Side-chain changes in a minibinder against a DUF4948 domain-containing protein

The target was a DUF4948 domain-containing protein from Porphyromonadaceae.

Target sequence: MRQPLVLLFLLFFTSCWGATSKDQPSDQETIEHFKQHKELFDRIKDLALVTSEYKSDRMIQELLKEADCKSIAVYDGMVFITYFSGGTVLSSTDLEYVYMHPFQEVYGDTIPQSHTLREEYYKDRNSDAKMKSLGDGWYIRLLIE

Starting binder sequence: MSEREKKFNRQFDFLFTNFIEGAQIGDVDDASKWYRRIVKLLRKYGMKDEDIGEFMLREIEAL

This is the structural model for those sequences.
């Protein structure tokens, strides 16, 4: 039976390829991580908003490492902190913590807390990002490119 | 200017600013992330893949 062997061979290749990608945290894991480090995220936000060379600042980089986060971006009073980034050269999945006050829907759509970011992202093929509120101007933000 | 154009300009400026900042500090992974987001935006607004490289070069040169 050549079809079953071909399928097993293809599953092997997809398993090997999948084994190089890191697992995306669940929404709840992402939310819980923020709650456990809330003061750290607030400190990173406050420093980044007043630091001109924030991407290379040693203190901010040390705080990002303590928060188990990869990178930071600041734009128009908003702060985007990358928590998870995974995928291939051609496509990646990013989970970010975003400080955005007031909220601006041009940067993404909020979804109900009971819904799943990944499921809602794929329902809307033209979606820029899907978000959940964490309170105090903070959000988790999912982006797939 | 239409609302569609205003939205594009806001989104592009956000992504392009962060792409340039990542590139300036030599963070290839960060710059690549922002570049991929720009490509997604340009495709969403109808730009052909063959035109994206030249468009981005013009934007970089205009800095």
């Amino acid at each position: 039976m050549r079809q079953p062997l071909v399928l097993l061979f293809l599953l092997f290749f997809t398993s090997c390829w999948g084994a190089t990608s890191k697992d995306q945290p669940s929404d709840q894991e992402t939310i819980e991580h923020f709650k456990q480090h809330k003061e750290l995220f607030d400190r990173i936000k406050d420093l980044a908003l007043v630091t001109s060379e924030y991407k290379s600042d040693r203190m901010i980089q040390e705080l990002l490492k303590e928060a188990d986060c990869k990178s930071i971006a600041v734009y128009d009073g908003m702060v985007f902190i990358t928590y998870f980034s995974g995928g291939t050269v051609l496509s990646s999945t990013d989970l970010e913590y975003v400080y955005m006050h007031p909220f601006q829907e041009v940067y993404g759509d909020t979804i109900p807390q009971s819904h799943t970011l990944r499921e809602e992202y794929y329902k809307d093929r033209n979606s820029d990002a899907k978000m959940k509120s964490l309170g105090d101007g903070w959000y988790i933000r999912l982006l797939i490119e | 200017m239409s609302e569609r154009e205003k939205k594009f300009n806001r989104q592009f400026d956000f992504l392009f600013t962060n792409f340039i900042e990542g590139a300036q500090i030599g963070d290839v992974d960060d710059a690549s992330k922002w570049y991929r987001r720009i490509v997604k935006l340009l495709r969403k607004y109808g730009m052909k893949d063959e035109d994206i490289g030249e468009f981005m070069l013009r934007e970089i040169e205009a800095l």

All structures were computed, and every binding outcome is a prediction from a modeled interface, not a measurement.

In round 1, with serine in place of Gly22 in its first helix, the binder was predicted to bind about as tightly as the starting design. Both residues only grazed target Lys55. Hydrogen bonds appeared from binder Asn18 to target Lys55 and from binder Asp30 to target Ser71, without evident benefit. The starting design remained the baseline.

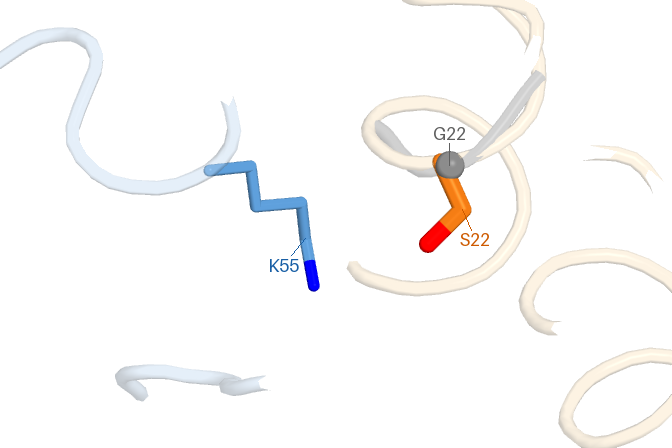
Serine in place of Gly22 beside target Lys55, with the old side chain gray, the new one orange and target residues blue. Only one of the repeated predictions is pictured each time, with dashes for its possible hydrogen bonds; some don't hold up in repeat predictions, and the text doesn't count them.

Carrying serine in place of Gly22, glutamate in place of Gln24 and methionine in place of Lys33, the round 2 binder was expected to attach more firmly. In the second helix, Met33 gave up the lysine's hydrogen bonds to target Ser71 and Thr82 but still packed against target Asp94. Binder Glu24 brushed target Leu5, and binder Phe19 gained contact with target Phe9. Serine alone had been neutral, which suggested a contribution from the other changes, though neither was isolated. This design became the baseline.

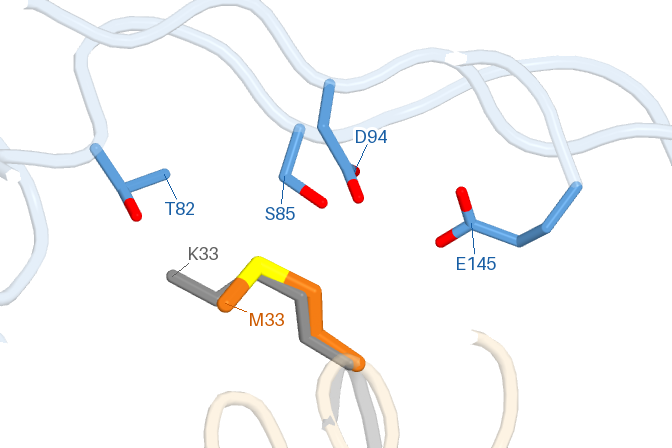
Methionine in place of Lys33, with target Thr82, Ser85, Asp94 and Glu145.

Upon substitution of glutamate in place of Asp13 and valine in place of Ile60 in round 3, the modeled complex formed less readily. The longer binder Glu13 still lay against target Tyr75 but lost the hydrogen bond to it. In the third helix, the smaller Val60 exchanged packing on target Leu5 and Phe9 for Val6. Either loss could have mattered, and neither change was kept.

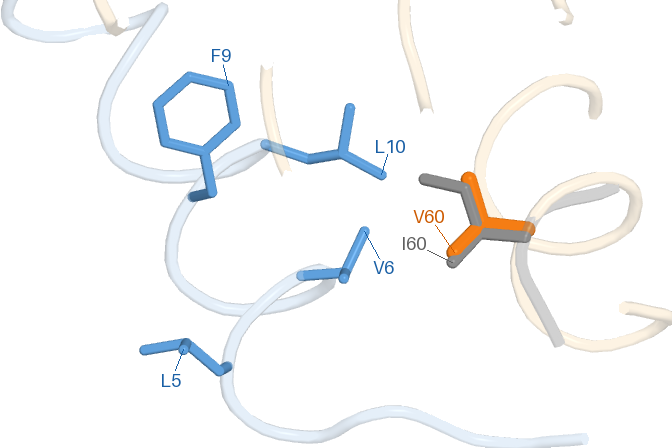
Valine in place of Ile60, with target Leu5, Val6, Phe9 and Leu10.

In round 4, the computed affinity of the variant with alanine in place of Arg37 fell far below the baseline. This second-helix arginine had formed salt bridges with target Asp94 and Glu96 and rested against Leu143, all on strands. Alanine had neither the charge nor the reach to replace it. The bridges apparently outweighed any repulsion from nearby target Arg141, and the arginine was retained.

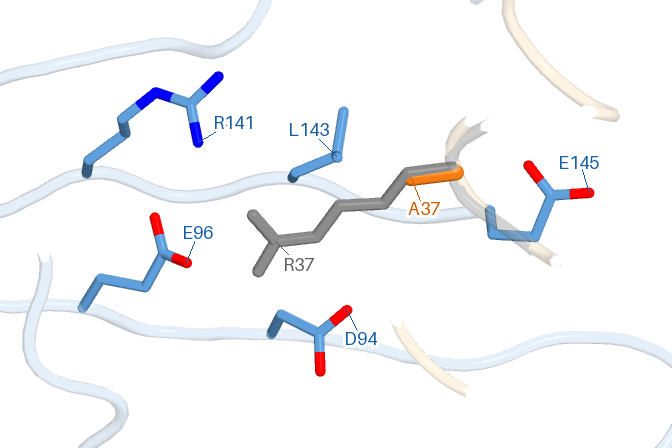
Alanine in place of Arg37, with target Asp94, Glu96, Arg141 and Leu143.

Round 5 combined valine in place of Phe14, glutamate in place of Tyr35 and histidine in place of Ile60, for a predicted loss in affinity. Binder Val14 still met target Tyr75, Phe80 and Tyr107. However, binder position 35 lost its packing on target Phe9, Phe12 and Phe13, position 60 lost target Leu5 and Phe9, and the pose shifted. The more polar side chains probably suited this hydrophobic target helix poorly, although the effects could not be separated. All were discarded.

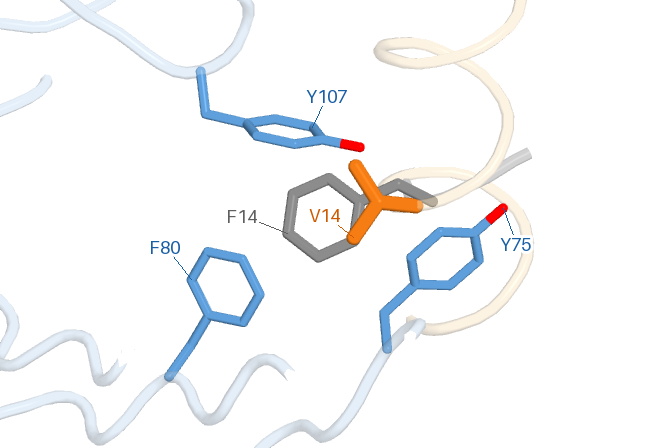
Valine in place of Phe14, with target Tyr75, Phe80 and Tyr107.

For glutamate in place of Arg37, in round 6, predicted binding became much worse. No reliable pose was obtained, so new contacts could not be assigned. A negative charge facing target Asp94 and Glu96 would plausibly have turned attraction into repulsion. The baseline stood.

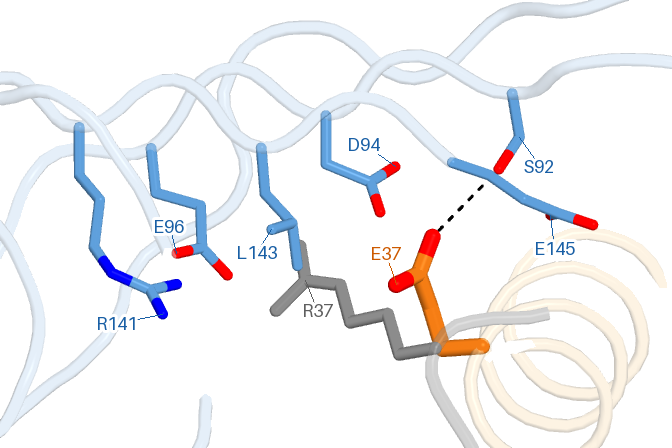
Glutamate in place of Arg37, with target Asp94, Glu96, Arg141 and Glu145.

With histidine in place of Arg37 and isoleucine in place of Leu63, the round 7 binder was predicted to bind far less tightly. Binder His37 hydrogen-bonded to target Asp94 and packed against Leu143 and Glu145, but formed no salt bridge. Terminal Ile63 lost only glancing contacts with target Arg2 and Leu5. Given the earlier single changes, the shorter, mostly neutral histidine was the likelier cause. Both were dropped.

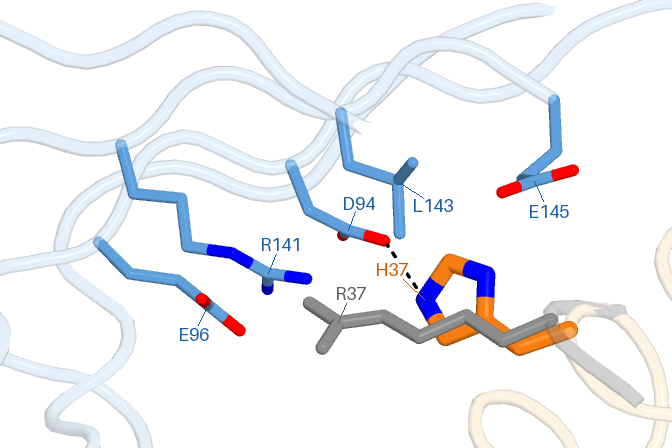
Histidine in place of Arg37, with target Asp94, Glu96, Leu143 and Glu145.

Carrying aspartate in place of Ala23 and isoleucine in place of Arg36, the round 8 binder was expected to attach much less firmly. Binder Ile36 could not sustain the arginine's hydrogen bond to target Ser92 or its salt bridge to Glu145. Binder Asp23 put a charge near target Val6, on the hydrophobic helix. The pose moved, and binder Tyr35 and Met56 came away from target Phe9. Either change could have been responsible, and neither was kept.

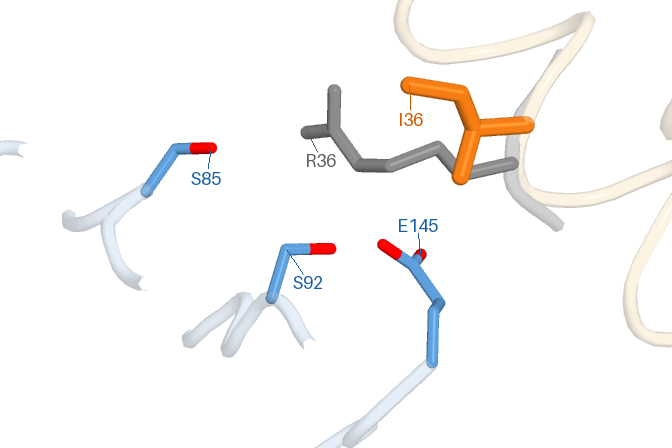
Isoleucine in place of Arg36, with target Ser85, Ser92 and Glu145.

With proline in place of Glu24 and serine in place of Lys40 in round 9, the modeled complex formed far less readily. Binder Lys40 had hydrogen-bonded to target Tyr121 and the backbone of Ile144, whereas the short serine retained only packing on Glu145. Binder Pro24 lost a faint contact with target Leu5 and, lacking a backbone amide hydrogen, may also have strained the first helix. The pair was rejected.

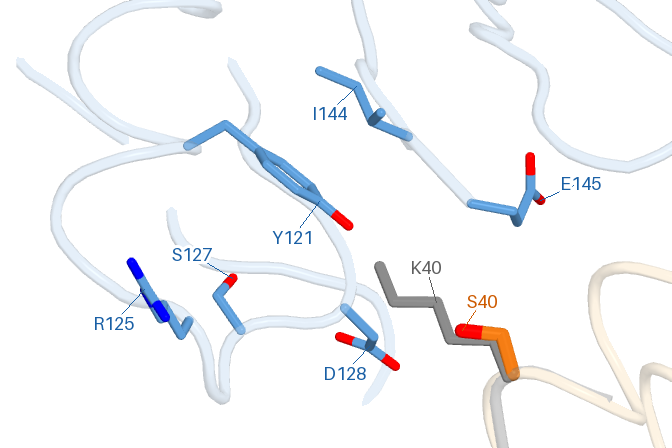
Serine in place of Lys40, with target Tyr121, Ile144 and Glu145.

In round 10, computed affinity with phenylalanine in place of Gln11 declined relative to the baseline. This first-helix glutamine had hydrogen-bonded to target Asp128 and the backbone of Val106. The ring gave up those bonds and packed against target Val106 and Tyr107. Elsewhere, binder Phe19 left target Phe9 and binder Arg36 lost its bridge to target Glu145, suggesting that the rigid ring was awkward to accommodate. It was not kept.

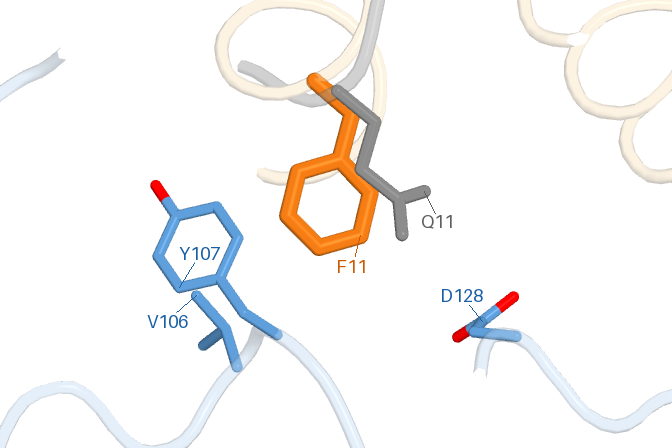
Phenylalanine in place of Gln11, with target Val106, Tyr107 and Asp128.

Round 11 paired aspartate in place of Gln11 with glycine in place of Ser22, and the prediction was a loss in affinity. Binder Asp11 lost the glutamine's hydrogen bonds and its packing on target Val106, and brought a like charge near target Asp128. Glycine and serine had been interchangeable at position 22 in the starting design, so the aspartate was the more probable cause. The baseline was unchanged.

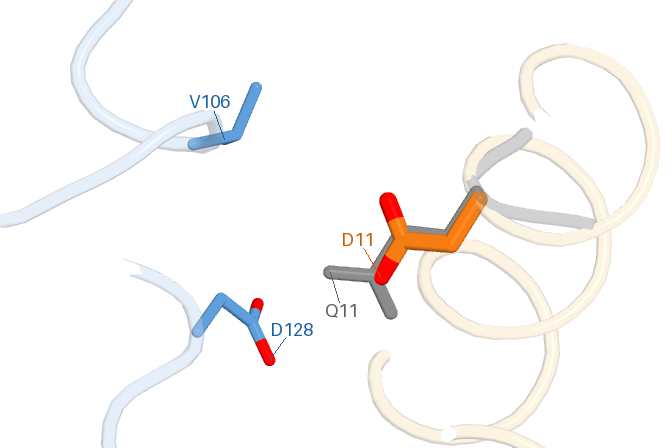
Aspartate in place of Gln11, with target Val106 and Asp128.

For histidine in place of Asp30 and asparagine in place of Arg36, in round 12, predicted binding worsened sharply. The model gave no dependable pose. Binder Asp30 had paired with target Lys55 and hydrogen-bonded to Ser71, while binder Arg36 had engaged target Ser92 and Glu145. Removing both complementary charges may have explained the result, but their shares were unknown. Neither change was carried forward.

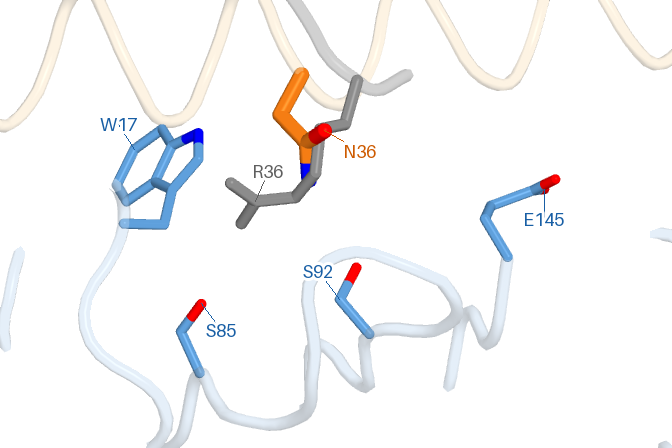
Asparagine in place of Arg36, with target Trp17, Ser85, Ser92 and Glu145.

With tyrosine in place of Arg37, the round 13 binder was predicted to bind much less tightly. Like histidine, tyrosine hydrogen-bonded to target Asp94 and lay against Leu143 and Glu145 without forming salt bridges. Small, acidic and aromatic replacements had now all fared badly, implying that this site needed a long, positively charged side chain. Arginine stayed.

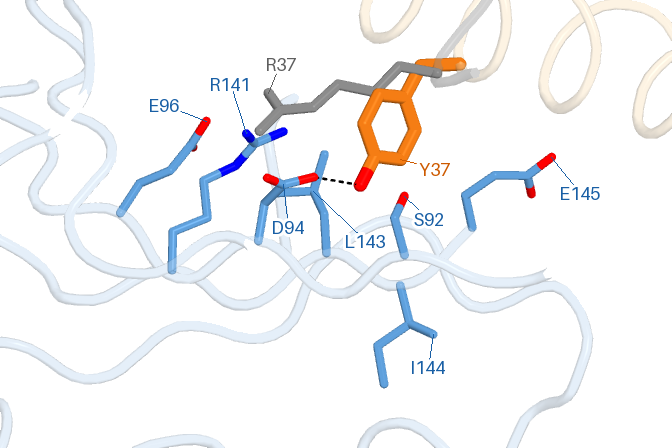
Tyrosine in place of Arg37, with target Asp94, Glu96, Leu143 and Glu145.

Carrying leucine in place of Lys40 and tryptophan in place of Met56, the round 14 binder was expected to attach less firmly. Binder Leu40 packed against target Leu143 and Glu145 but could not donate the lysine's hydrogen bonds. In the third helix, Trp56 lost the methionine's contact with target Phe9 and found no lasting substitute, perhaps because of its bulk. Both losses were plausible causes, and both changes were discarded.

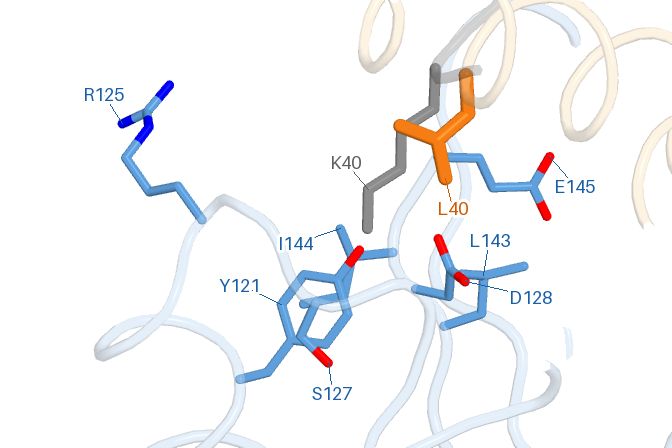
Leucine in place of Lys40, with target Tyr121, Leu143, Ile144 and Glu145.

With alanine in place of Glu24 and phenylalanine in place of Lys44 in round 15, the modeled complex formed less readily. Binder Lys44 had reached a target loop, bridging to Asp128 and hydrogen-bonding to the backbone of Asn126; phenylalanine merely rested on Asn126. Binder Ala24 lost only a marginal contact with target Leu5, so the lysine's removal seemed the likelier, though unproven, cause. The pair was set aside.

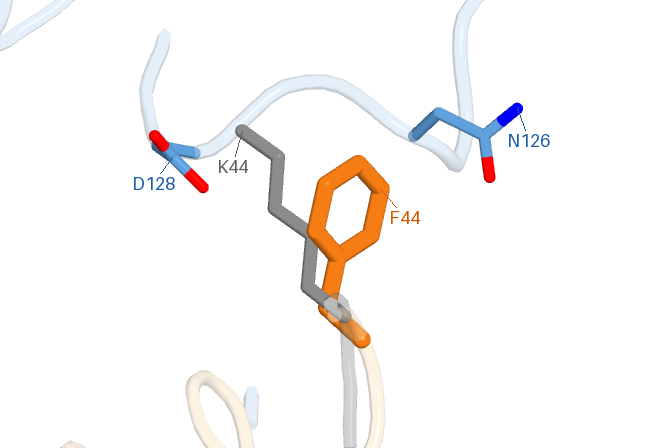
Phenylalanine in place of Lys44, with target Asn126 and Asp128.

In round 16, computed affinity with serine in place of Glu61 was on par with the baseline. This third-helix position traded packing on target Val6 for a hydrogen bond to Gln3. Some binder packing on target Phe9 and Phe12 also lapsed, and the contacts did not explain why this cost so little. The change was not adopted.

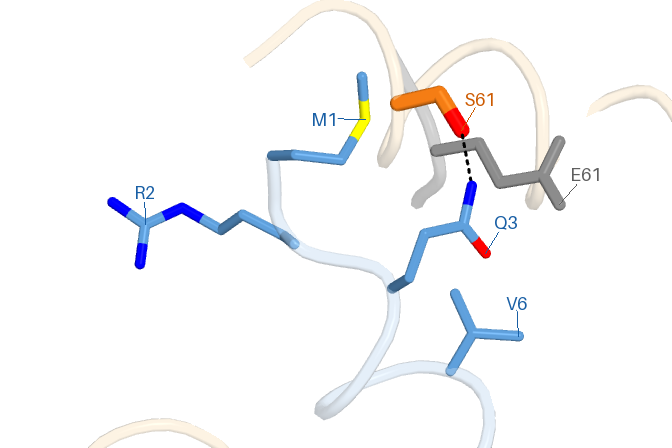
Serine in place of Glu61, with target Met1, Arg2, Gln3 and Val6.

Round 17 introduced arginine in place of Glu21 and phenylalanine in place of Ala23, with no real predicted difference in affinity. Binder Arg21 kept the hydrogen bond to target Tyr54 and added one to the backbone of Val74, while binder Phe23 packed against target Leu8, Phe9 and Phe12. Binder Asn18 lost its bond to target Lys55. Gains and losses may have canceled, and the baseline stood.

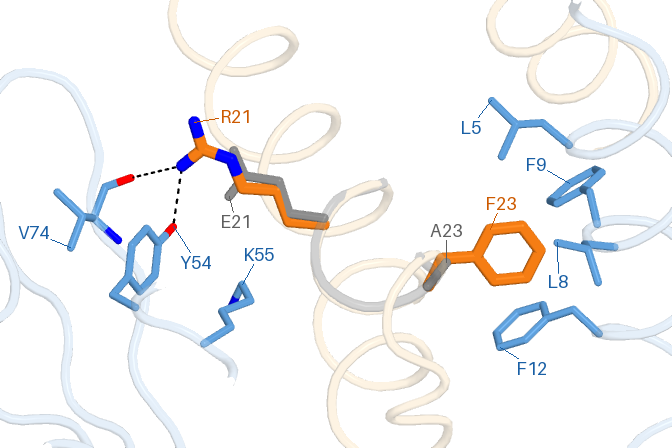
Arginine in place of Glu21 and phenylalanine in place of Ala23, with target Leu8, Phe9, Phe12, Tyr54, Lys55 and Val74.

For methionine in place of Gln11, in round 18, predicted binding improved. Like phenylalanine, binder Met11 gave up the glutamine's hydrogen bonds and packed against target Val106 and Tyr107, but it did so without losses elsewhere. Those bonds therefore seemed dispensable, and a flexible nonpolar chain probably fitted better than a rigid ring or an acid. This variant became the baseline.

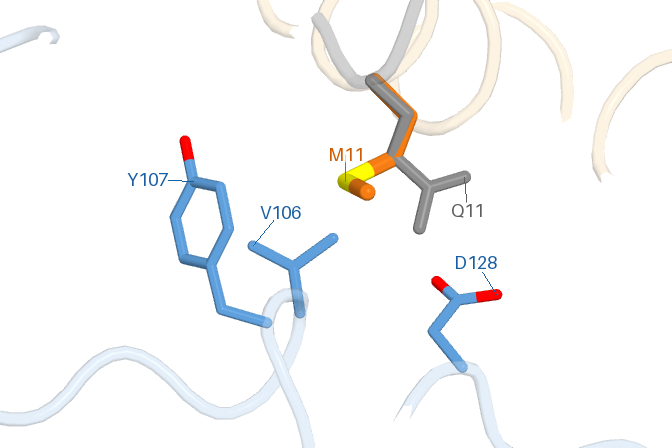
Methionine in place of Gln11, with target Val106, Tyr107 and Asp128.

With glutamine in place of Asn18 and phenylalanine in place of Val28, the round 19 binder was predicted to bind more tightly. The longer binder Gln18 kept the hydrogen bond to target Lys55, added bonds to Tyr54 and the backbone of Val74, and packed against Ala73. In the second helix, Val28 had only skimmed target Phe12, whereas Phe28 settled against target Leu8 and Trp17. Added reach may have helped at either site, and both changes were kept.

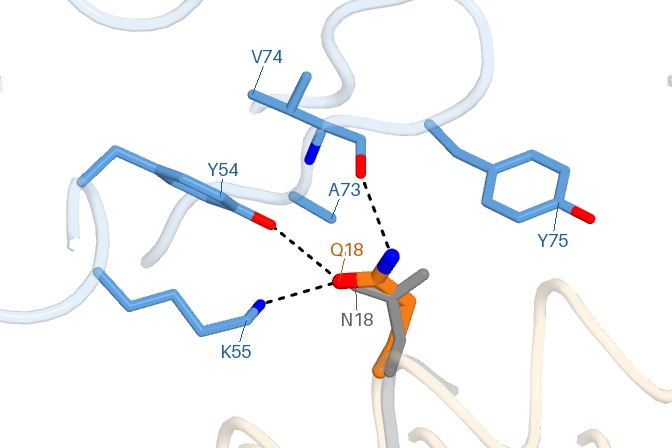
Glutamine in place of Asn18, with target Tyr54, Lys55, Ala73 and Val74.

This design was the best overall, with a confidently modeled interface and predicted binding far better than at the start. It carried Met11, Gln18, Ser22, Glu24, Phe28 and Met33.

Final binder sequence: MSEREKKFNRMFDFLFTQFIESAEIGDFDDASMWYRRIVKLLRKYGMKDEDIGEFMLREIEAL

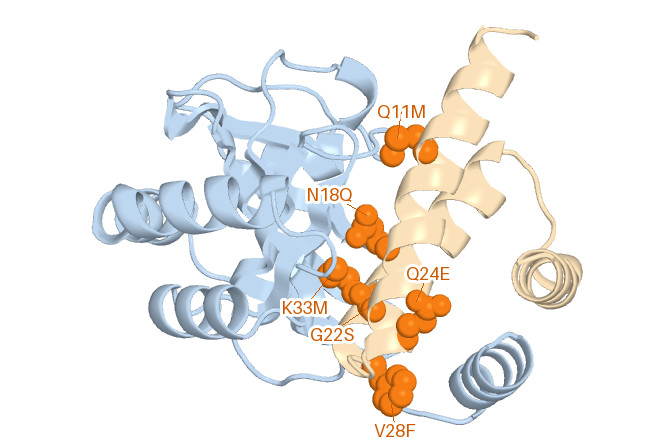
The whole final complex, with the target pale blue, the binder pale orange and side chains that differ from the start as orange spheres.

The predictions most clearly favored arginine at binder position 37, facing target Asp94 and Glu96. Combined changes also supported long basic side chains along the same helix: Arg36 for target Ser92 and Glu145, Lys40 for Tyr121 and the Ile144 backbone, and Lys44 for Asp128. Flexible, nonpolar methionine was favored at position 11 against target Val106 and Tyr107.

With less certainty, the predictions favored binder Asp13 and Phe14 at target Tyr75, Gln18 as a hydrogen-bonding partner for target Tyr54 and Lys55, Asp30 at target Ser71, and Met33 against target Asp94. The target's hydrophobic N-terminal region appeared best matched by aromatic or aliphatic binder residues such as Phe19, Phe28, Tyr35, Met56 and Ile60. The predictions argued against removing the second helix's charges at positions 36, 37, 40 and 44, placing acids opposite target aspartates, putting a rigid ring at position 11, or making the binder's hydrophobic contacts more polar.